The starting design is an antibody Fv modelled against a UPF0033 domain-containing protein from Vibrio. The target sequence may represent just one domain of that protein.

Target: MKVECLDLRSQRCPMALLLAKRKSAELLNQQSLTILSNDTASINDMIRYFKQAPYSVKVQQHNGECTLLVTKKESN

Starting design: VH: QVQLVQSGAEVKKPGASVKVSCKAFGYTLTNDDMHWVRQAPGQGLEWVGWIDNDGRSTNYAQKFQGRVTMTRDTSISTAYMELSRLRSDDTAVYYCARSSFARPARTIWGQGTMVTVSS VL: DIQMTQSPSSVSASVGDRVTIACRASESVRKELNWYQQRPGKAPQLLIYAASKLKSGVPSRFSGSGSGTDFTLTINSLQPEDFATYYCQQDLYGLLTFGGGTKLEIK

The two are predicted to dock like this:
Amino acid sequence: MKVECLDLRSQRCPMALLLAKRKSAELLNQQSLTILSNDTASINDMIRYFKQAPYSVKVQQHNGECTLLVTKKESN
Amino acid sequence: QVQLVQSGAEVKKPGASVKVSCKAFGYTLTNDDMHWVRQAPGQGLEWVGWIDNDGRSTNYAQKFQGRVTMTRDTSISTAYMELSRLRSDDTAVYYCARSSFARPARTIWGQGTMVTVSS
Amino acid sequence: DIQMTQSPSSVSASVGDRVTIACRASESVRKELNWYQQRPGKAPQLLIYAASKLKSGVPSRFSGSGSGTDFTLTINSLQPEDFATYYCQQDLYGLLTFGGGTKLEIK
């Protein structure tokens, strides 16, 4: 299954979080979004946001960059 | 004061699974993660992974991917770590540690659970 | 995974001495670096977080410094209770890695 990617490596707070919120709001249940970022403040804000219903988050870091895998869980 | 109390020592054979529990006592706020850290006898500390406060998100160290499952039962304030396909080098003390992603200074550790894997 | 390398692996010192322990990360962890103390048979206890901030109740003889990849823990005027094992630990993005530890022994 292909996962849509949102590349935020050119973005910083607060724009990065705003864009992530908008894109993730389009997710249907059990759909996933991959977010790329390299700004520490933005990454931490996004992880905090996506640790809340209806989302789950997986975090991978590689060579100074971070990949967040956000999945929308059942919210009803 | 918040305290973390872990389940008792376990002795397992290779190939088995173990499930360690960690119960939180005292006042507990949301947004704290439960981390699991192990320490083989005479060795250093090794991070296993974390589960968030409601069990929705989990993140495991690469070494444990596919063998570890972390869960929570929020109704009894208890977190679990299950490690499958045990081998002798899984022998260690397993600690739970409650930490806030934003407030590491508030980290609290359980007393540890010894898991021994032997024939 | 980010690798954390501690040096030395052990050090012998006397009460009253000054000891410095180094920690190096394989890639930048910015200031997301913690220091723990562990006494035999006990769970680790946090000393320093965010590279240089002392946890409440930790004596001022402990200090931390550094950012990026190179960090130090300094203990001024060692006390008998300071003989323990010390670990650095990065927590960038909540994904933890520990250093190998430094055992501080009484000379």
């Amino acid at each position: 299954m292909k996962v849509e990617c949102l590349d935020l490596r050119s973005q910083r707070c607060p724009m990065a979080l705003l864009l992530a919120k908008r894109k993730s709001a389009e997710l249907l249940n059990q759909q996933s979004l991959t977010i790329l970022s390299n700004d520490t403040a933005s990454i931490n804000d996004m992880i905090r946001y996506f640790k809340q219903a209806p989302y789950s988050v997986k975090v991978q870091q590689h060579n100074g960059e971070c990949t967040l895998l956000v999945t929308k869980k059942e919210s009803n | 004061q918040v305290q973390l109390v872990q389940s008792g020592a376990e002795v397992k054979k290779p190939g088995a699974s173990v499930k360690v529990s960690c119960k939180a006592f005292g006042y507990t706020l949301t947004n704290d993660d439960m981390h699991w850290v192990r320490q083989a006898p005479g060795q250093g500390l090794e991070w296993v992974g974390w589960i968030d406060n409601d069990g929705r998100s989990t993140n495991y160290a690469q070494k444990f991917q596919g063998r570890v499952t972390m869960t929570r039962d929020t109704s009894i304030s208890t977190a679990y770590m299950e490690l499958s396909r045990l081998r002798s080098d899984d022998t260690a003390v397993y600690y739970c540690a409650r930490s806030s992603f934003a407030r590491p200074a508030r980290t609290i550790w359980g007393q540890g659970t010894m898991v021994t894997v032997s024939s | 995974d980010i690798q954390m390398t501690q040096s030395p692996s052990s050090v012998s010192a006397s009460v009253g001495d000054r000891v410095t322990i180094a920690c190096r990360a394989s890639e930048s962890v910015r200031k997301e670096l913690n220091w723990y103390q562990q006494r035999p048979g006990k769970a680790p206890q946090l000393l320093i977080y965010a590279a240089s901030k002392l946890k409440s109740g930790v004596p001022s003889r402990f200090s931390g410094s550094g950012s990026g990849t190179d960090f130090t823990l300094t203990i001024n005027s060692l006390q008998p209770e300071d003989f323990a094992t010390y670990y650095c630990q990065q927590d960038l993005y909540g994904l933890l890695t520990f250093g190998g530890g430094t055992k501080l022994e009484i000379k």

Residues are numbered sequentially along each chain, not by an antibody scheme. Every structure and effect described here is computed, and none has been confirmed by experiment.

The Fv sits across a target helix and a neighbouring strand. On the helix, heavy-chain D33 forms a salt bridge with target K51, heavy-chain W50 rests against the same lysine, and light-chain R30 meets target T40. Along the strand, heavy-chain S57, T58 and N59 of CDR-H2 hydrogen bond to target V57 through V59. Light-chain Y93 lies between helix and strand, while light-chain E27 reaches the target loop at N63 and G64. Each variant is made from, and compared with, the best design so far, called the baseline.

The first variant combines heavy-chain D52S and T107G, and its predicted effect is positive. In CDR-H2, D52 only grazes target K51, whereas serine lies against it and hydrogen bonds to its backbone. Nearby, heavy-chain D54 and S57 gain hydrogen bonds to the backbone of target A53 and K51, respectively. Position 107, in CDR-H3, has no steady contact before or after. A small, neutral residue at 52 may let the loop settle closer, but this variant cannot separate the two mutations. Both enter the baseline.

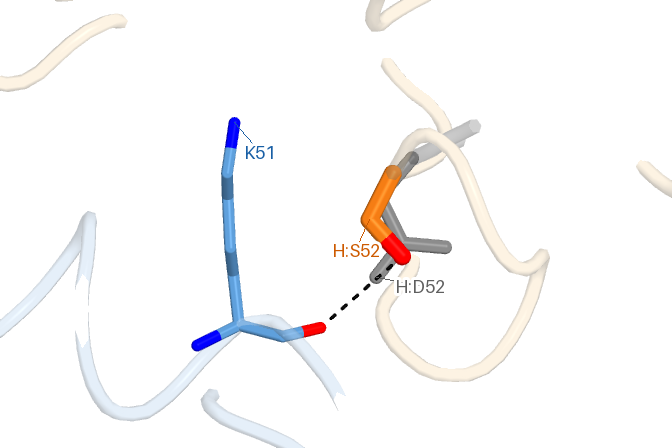
Heavy-chain D52S beside target K51, with the old side chain in gray, the new one in orange and the target in blue. In every panel, a dashed line is a polar contact in that particular model; only those that persist from model to model count as bonds in the text.

Heavy-chain D33K is predicted to bind far more weakly. The CDR-H1 aspartate pairs with target K51, and with lysine in its place the Fv has no reliable placement. Reversing the charge probably turns an attraction into a repulsion, so D33 stays.

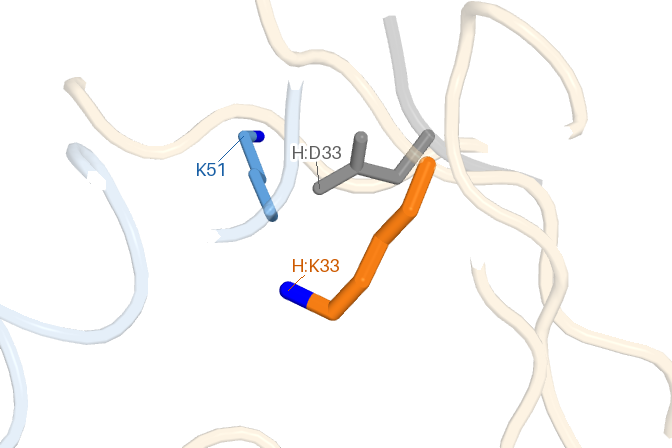
Heavy-chain D33K near target K51, overlaid on the baseline pose.

For light-chain Y93F, the predicted effect is strongly negative. This CDR-L3 tyrosine nestles against target T40, I43, Q61 and C66, and the phenylalanine variant cannot be positioned with confidence. Only a hydroxyl is removed, which suggests that the polar tip matters among these partly polar neighbours, although the baseline shows no hydrogen bond from it.

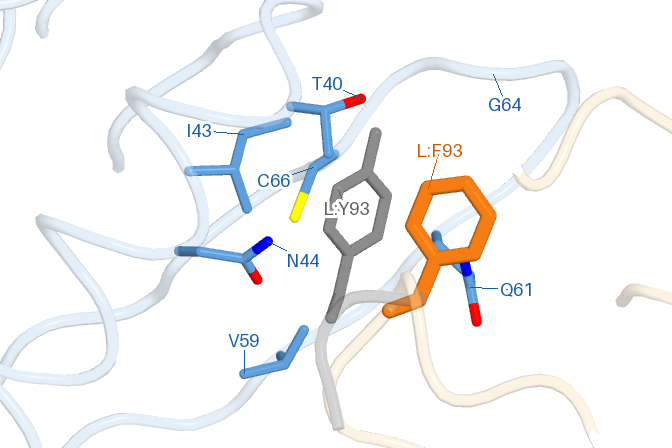
Light-chain Y93F on the baseline pose, among target residues including T40, I43, Q61 and C66.

Light-chain Y93R, at the same position, is predicted to bind much more weakly. The tyrosine's fit between helix and strand gives way to an uncertain arrangement. Arginine can hydrogen bond, but its flexible, charged side chain is probably a poor substitute for a ring beside target I43 and C66. The baseline keeps Y93.

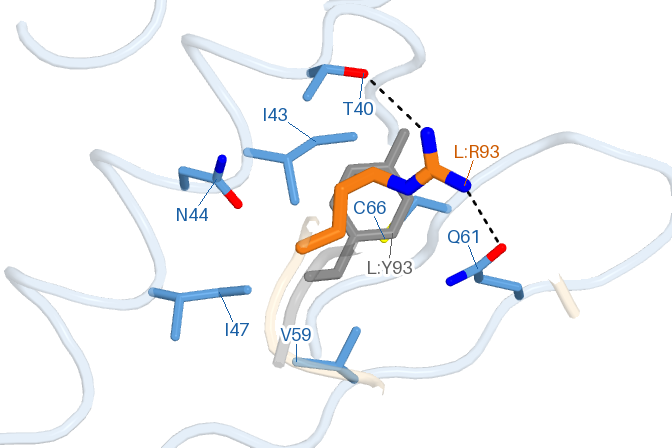
Light-chain Y93R with target residues including T40, I43, I47 and Q61.

With light-chain E32Y, the Fv is predicted to bind more tightly. The CDR-L1 glutamate makes no lasting contact, while tyrosine leans on target T40 and hydrogen bonds to target N44. A ring with a polar tip seems well suited to this end of the helix. The gain comes even though heavy-chain S52, D54 and S57 lose their recently acquired hydrogen bonds to the target backbone, showing that a mutation in one chain can alter the contacts of the other. Y32 is carried forward.

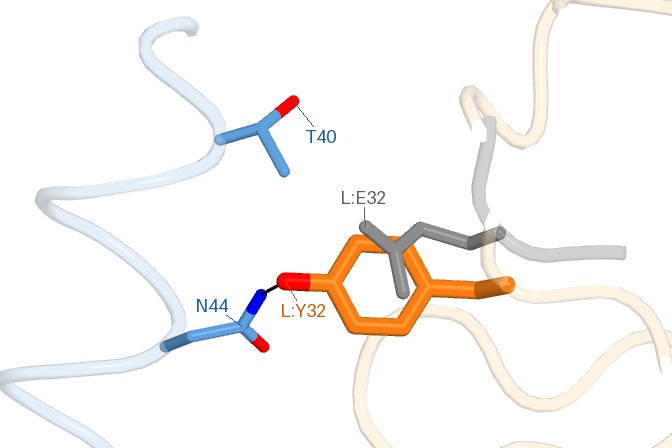
Light-chain E32Y beside target T40 and N44.

Light-chain L92V has a negative predicted effect. The CDR-L3 leucine only brushes target T40. With valine, the backbone at this position hydrogen bonds to target N44, but neighbouring light-chain Y93 loses its contact with that asparagine. Valine branches close to the backbone and may shift the loop, costing more in packing than the new bond returns. L92 remains.

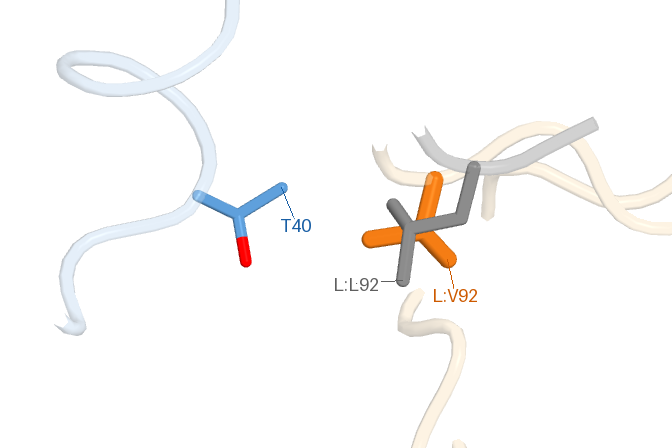
Light-chain L92V next to target T40.

Heavy-chain S99G and A102L together are predicted to bind far more weakly. Neither original CDR-H3 residue touches the target consistently, and the variant has no dependable pose, so the contacts do not explain the result. Glycine might loosen the loop, or leucine might crowd the helix. Neither mutation is kept.

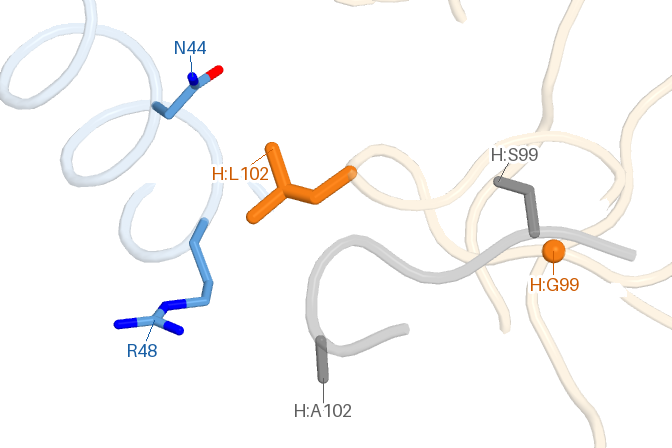
Heavy-chain A102L and S99G on the baseline pose, with target N44 and R48.

The predicted effect of light-chain R30L is strongly negative. The CDR-L1 arginine lies against target T40, and with leucine the position of the Fv becomes uncertain. Arginine's long reach or polar end may be what suits this site, since a shorter, purely hydrophobic side chain does not stand in for it. R30 is retained.

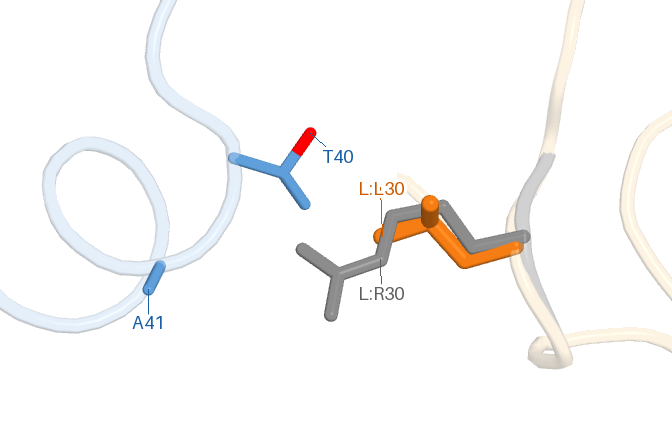
Light-chain R30L near target T40 and A41, overlaid on the baseline pose.

Light-chain E27T leaves predicted binding about the same. The CDR-L1 glutamate hydrogen bonds to target Q61 and the backbone of G64, and touches N63. Threonine holds none of these contacts, while heavy-chain W50 gains contact with target K51. Polar contacts at an interface's rim may be worth little because water can replace them. The baseline continues with E27.

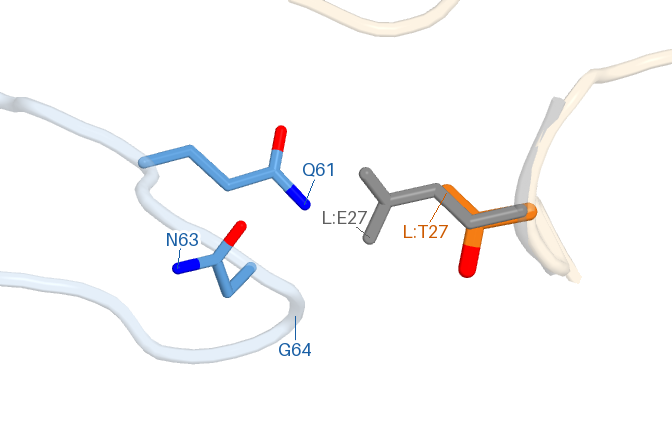
Light-chain E27T with target Q61, N63 and G64.

The variant carrying heavy-chain D54I is predicted to bind much more weakly. In this baseline the CDR-H2 aspartate merely skims target K51, Q52 and A53, yet isoleucine leaves no trustworthy pose. Such light contact does not account for so large a loss. Aspartate often stabilizes turns, so the cause may lie in the loop's own shape. D54 stays.

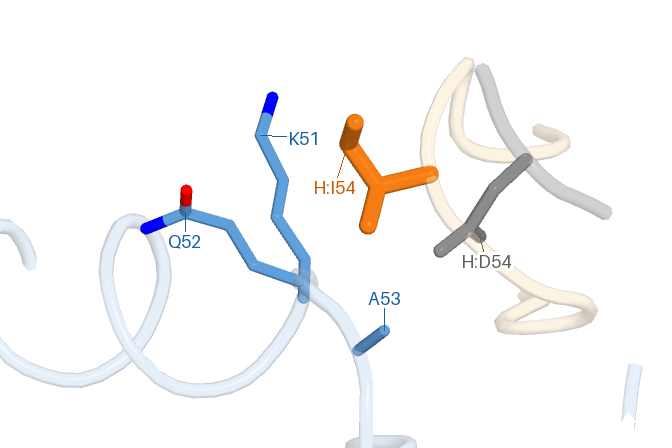
Heavy-chain D54I on the baseline pose, beside target K51, Q52 and A53.

Heavy-chain R56L gives a positive predicted effect. The CDR-H2 arginine touches target A53 and hydrogen bonds to the backbone of target K73, whereas leucine rests against both residues. Heavy-chain D54 and light-chain E27 regain hydrogen bonds to the backbone of target A53 and N63, respectively, though heavy-chain S57 loses its packing against target V57. Leucine plausibly suits the alanine methyl and the lysine's hydrocarbon stem, and it removes a positive charge near that lysine. L56 joins the baseline.

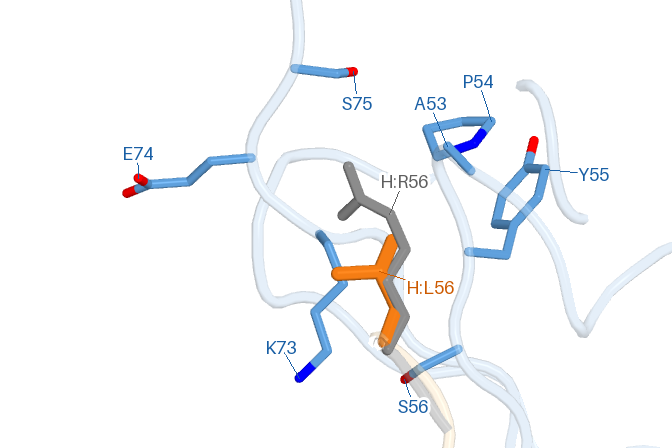
Heavy-chain R56L with target residues including A53, P54 and K73.

Pairing heavy-chain N59Q with light-chain R30T gives an Fv predicted to bind more weakly. N59 hydrogen bonds to the backbone of target V57 and V59. The longer glutamine lies against target K58 and V59 but keeps only the bond to V59, and heavy-chain T58 loses a hydrogen bond to target K58. On the light chain, threonine scarcely reaches target T40, where arginine made firm contact. Either loss could contribute, and both mutations are dropped.

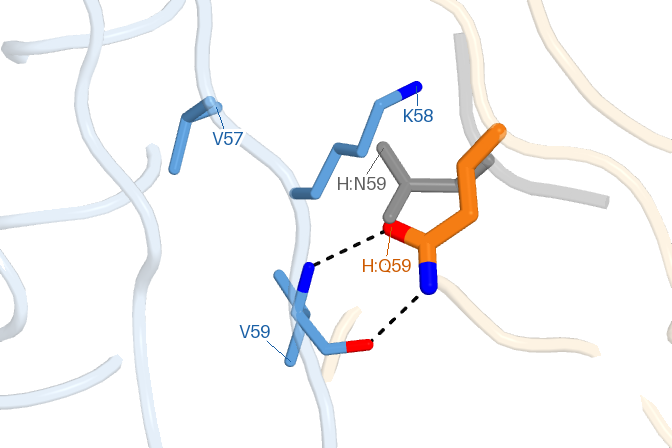
Heavy-chain N59Q along target V57, K58 and V59.

For light-chain Y93V, the predicted effect is large and negative. In this baseline the tyrosine hydrogen bonds to target T40 and also contacts I43, N44, Q61 and C66. The valine variant adopts a different pose, with valine against target I47 and its backbone hydrogen bonded to target N44. Valine appears too short to span helix and strand, and Y93 is kept.

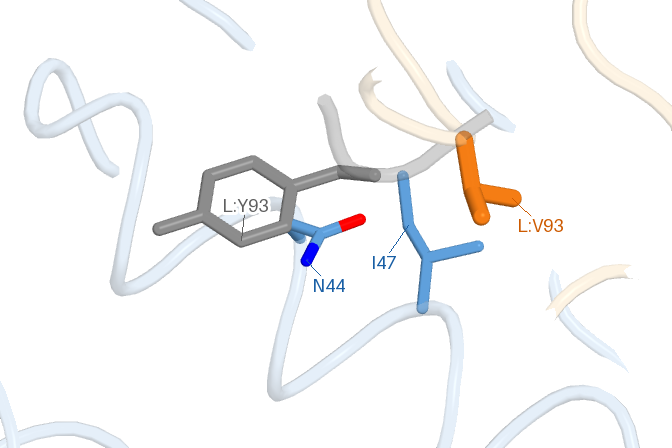
Light-chain Y93V with target N44 and I47, the baseline binder overlaid on the variant's pose.

Light-chain L95I is predicted to bind far more weakly. The CDR-L3 leucine sits against target V59, and the isoleucine variant finds no convincing placement. These side chains are isomers, so the likely issue is shape: branching nearer the backbone may spoil the fit or distort the loop that carries Y93. L95 remains.

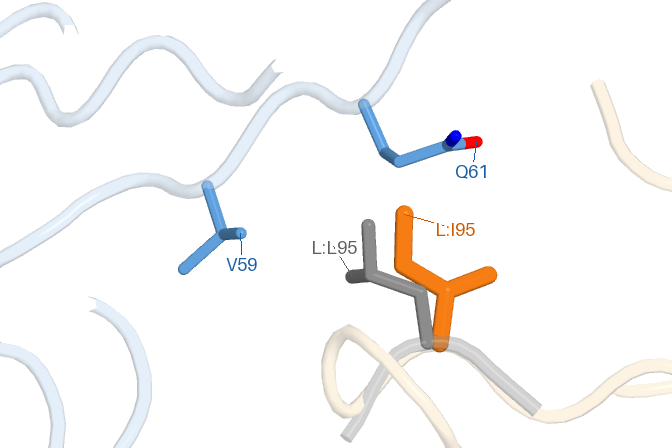
Light-chain L95I on the baseline pose, beside target V59 and Q61.

Combining heavy-chain S57Y and F101D has a strongly negative predicted effect. S57 touches target S56 and hydrogen bonds to the backbone of target V57, while F101, in CDR-H3, now only grazes target R48 and K51. The variant's pose is uncertain. Tyrosine may be too bulky beside the strand, or aspartate may unsettle CDR-H3, but the effects cannot be separated. The baseline is unchanged.

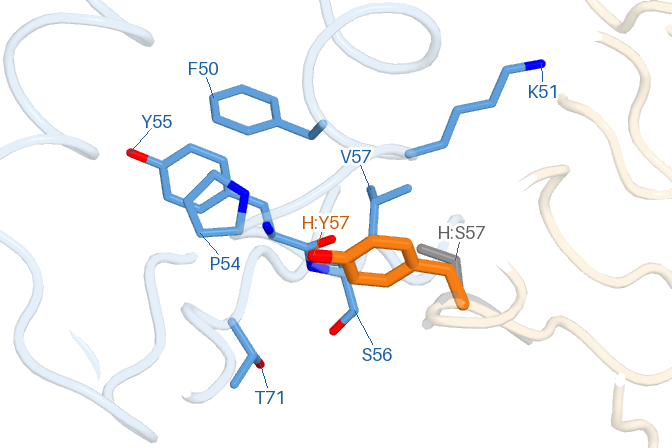
Heavy-chain S57Y on the baseline pose, with target residues including K51, Y55, S56 and V57.

With heavy-chain S57E and light-chain Y32Q, the Fv is predicted to bind much more weakly. The pair replaces both the serine that bonds to the target strand and the tyrosine that meets target T40 and N44, and no reliable pose results. Glutamate may be too long for the first site, and glutamine lacks a ring for the second. Neither can be blamed alone, and neither is kept.

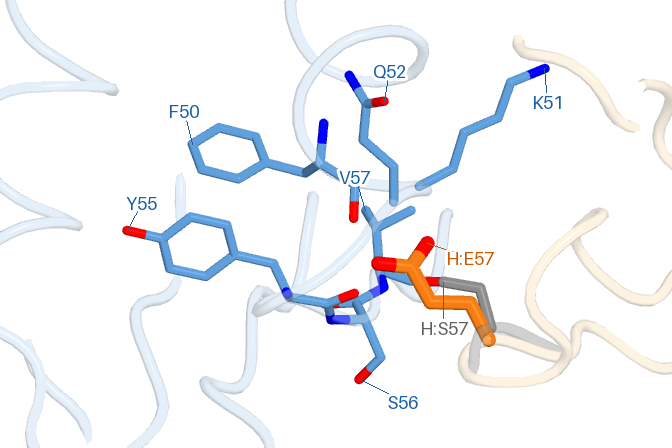
Heavy-chain S57E on the baseline pose, with target residues including K51, S56 and V57.

The predicted effect of heavy-chain N31W with light-chain Y93L is strongly negative. N31, in CDR-H1, has no steady contact, whereas Y93 reaches from target T40 to Q61 and C66. The variant cannot be placed with confidence. Losing the tyrosine is a plausible cause, given the single mutations at that position, although the tryptophan may also contribute. Both original residues stay.

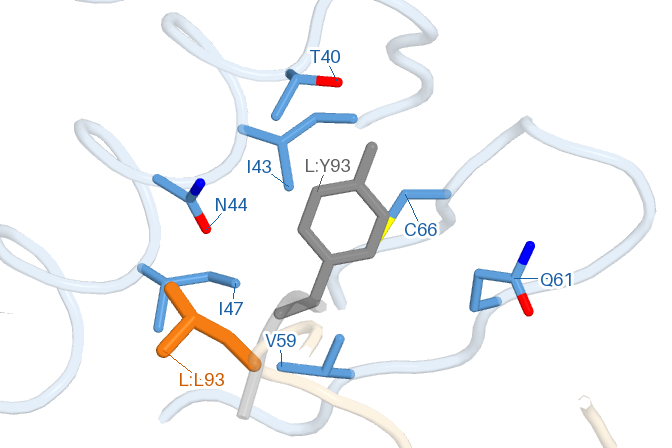
Light-chain Y93L on the baseline pose, among target residues including T40, I43, N44 and Q61.

Heavy-chain S52D, which restores the starting residue, is predicted to bind far more weakly. The serine now makes only glancing contact with target K51, so its contacts do not explain why the variant lacks a dependable pose. Aspartate might crowd negative charge near heavy-chain D33 and D54. This result supports keeping S52 in its own right, but the starting design does hold a pose with D52, so the penalty probably depends on the other mutations present.

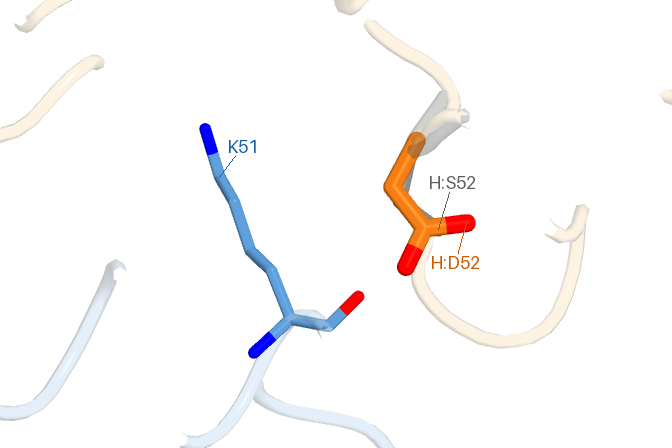
Heavy-chain S52D beside target K51.

The best design overall carries heavy-chain D52S, R56L and T107G with light-chain E32Y. It is predicted to bind far more tightly than the starting design, with moderate confidence in the modelled interface. T107G is never tested alone, so its contribution is unknown.

Final design: VH: QVQLVQSGAEVKKPGASVKVSCKAFGYTLTNDDMHWVRQAPGQGLEWVGWISNDGLSTNYAQKFQGRVTMTRDTSISTAYMELSRLRSDDTAVYYCARSSFARPARGIWGQGTMVTVSS VL: DIQMTQSPSSVSASVGDRVTIACRASESVRKYLNWYQQRPGKAPQLLIYAASKLKSGVPSRFSGSGSGTDFTLTINSLQPEDFATYYCQQDLYGLLTFGGGTKLEIK

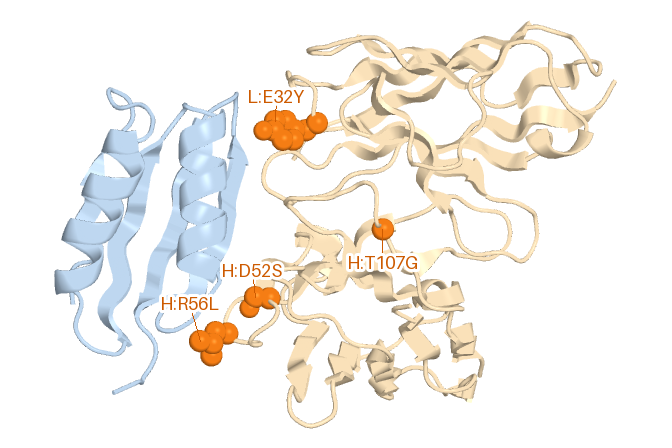
The whole final complex, with the target in pale blue, the binder in pale orange and side chains that differ from the start as orange spheres.

Against this target, the predictions favor a binder that holds the helix and strand together. On the heavy chain, that means an acidic D33 facing target K51 with the aromatic W50 alongside, and compact polar residues at 57 to 59 that hydrogen bond along the strand. They also favor a small, neutral serine at 52, aspartate at 54, and a hydrophobic leucine at 56 against target A53 and K73. On the light chain, they favor tyrosine at 93 between helix and strand, another tyrosine at 32 against target T40 and N44, arginine at 30, and leucines at 92 and 95. Light-chain position 27, at the rim, accepts either glutamate or threonine.

The predictions argue against a positive charge opposite target K51, a return to aspartate at heavy-chain 52, and side chains that branch near the backbone at heavy-chain 54 or light-chain 92 and 95. Larger residues along the strand also look unfavorable, though that evidence comes only from paired mutations. Even conservative changes deserve caution in CDR-L3, where removing the hydroxyl of Y93 or moving a methyl group in L95 brings a large predicted loss.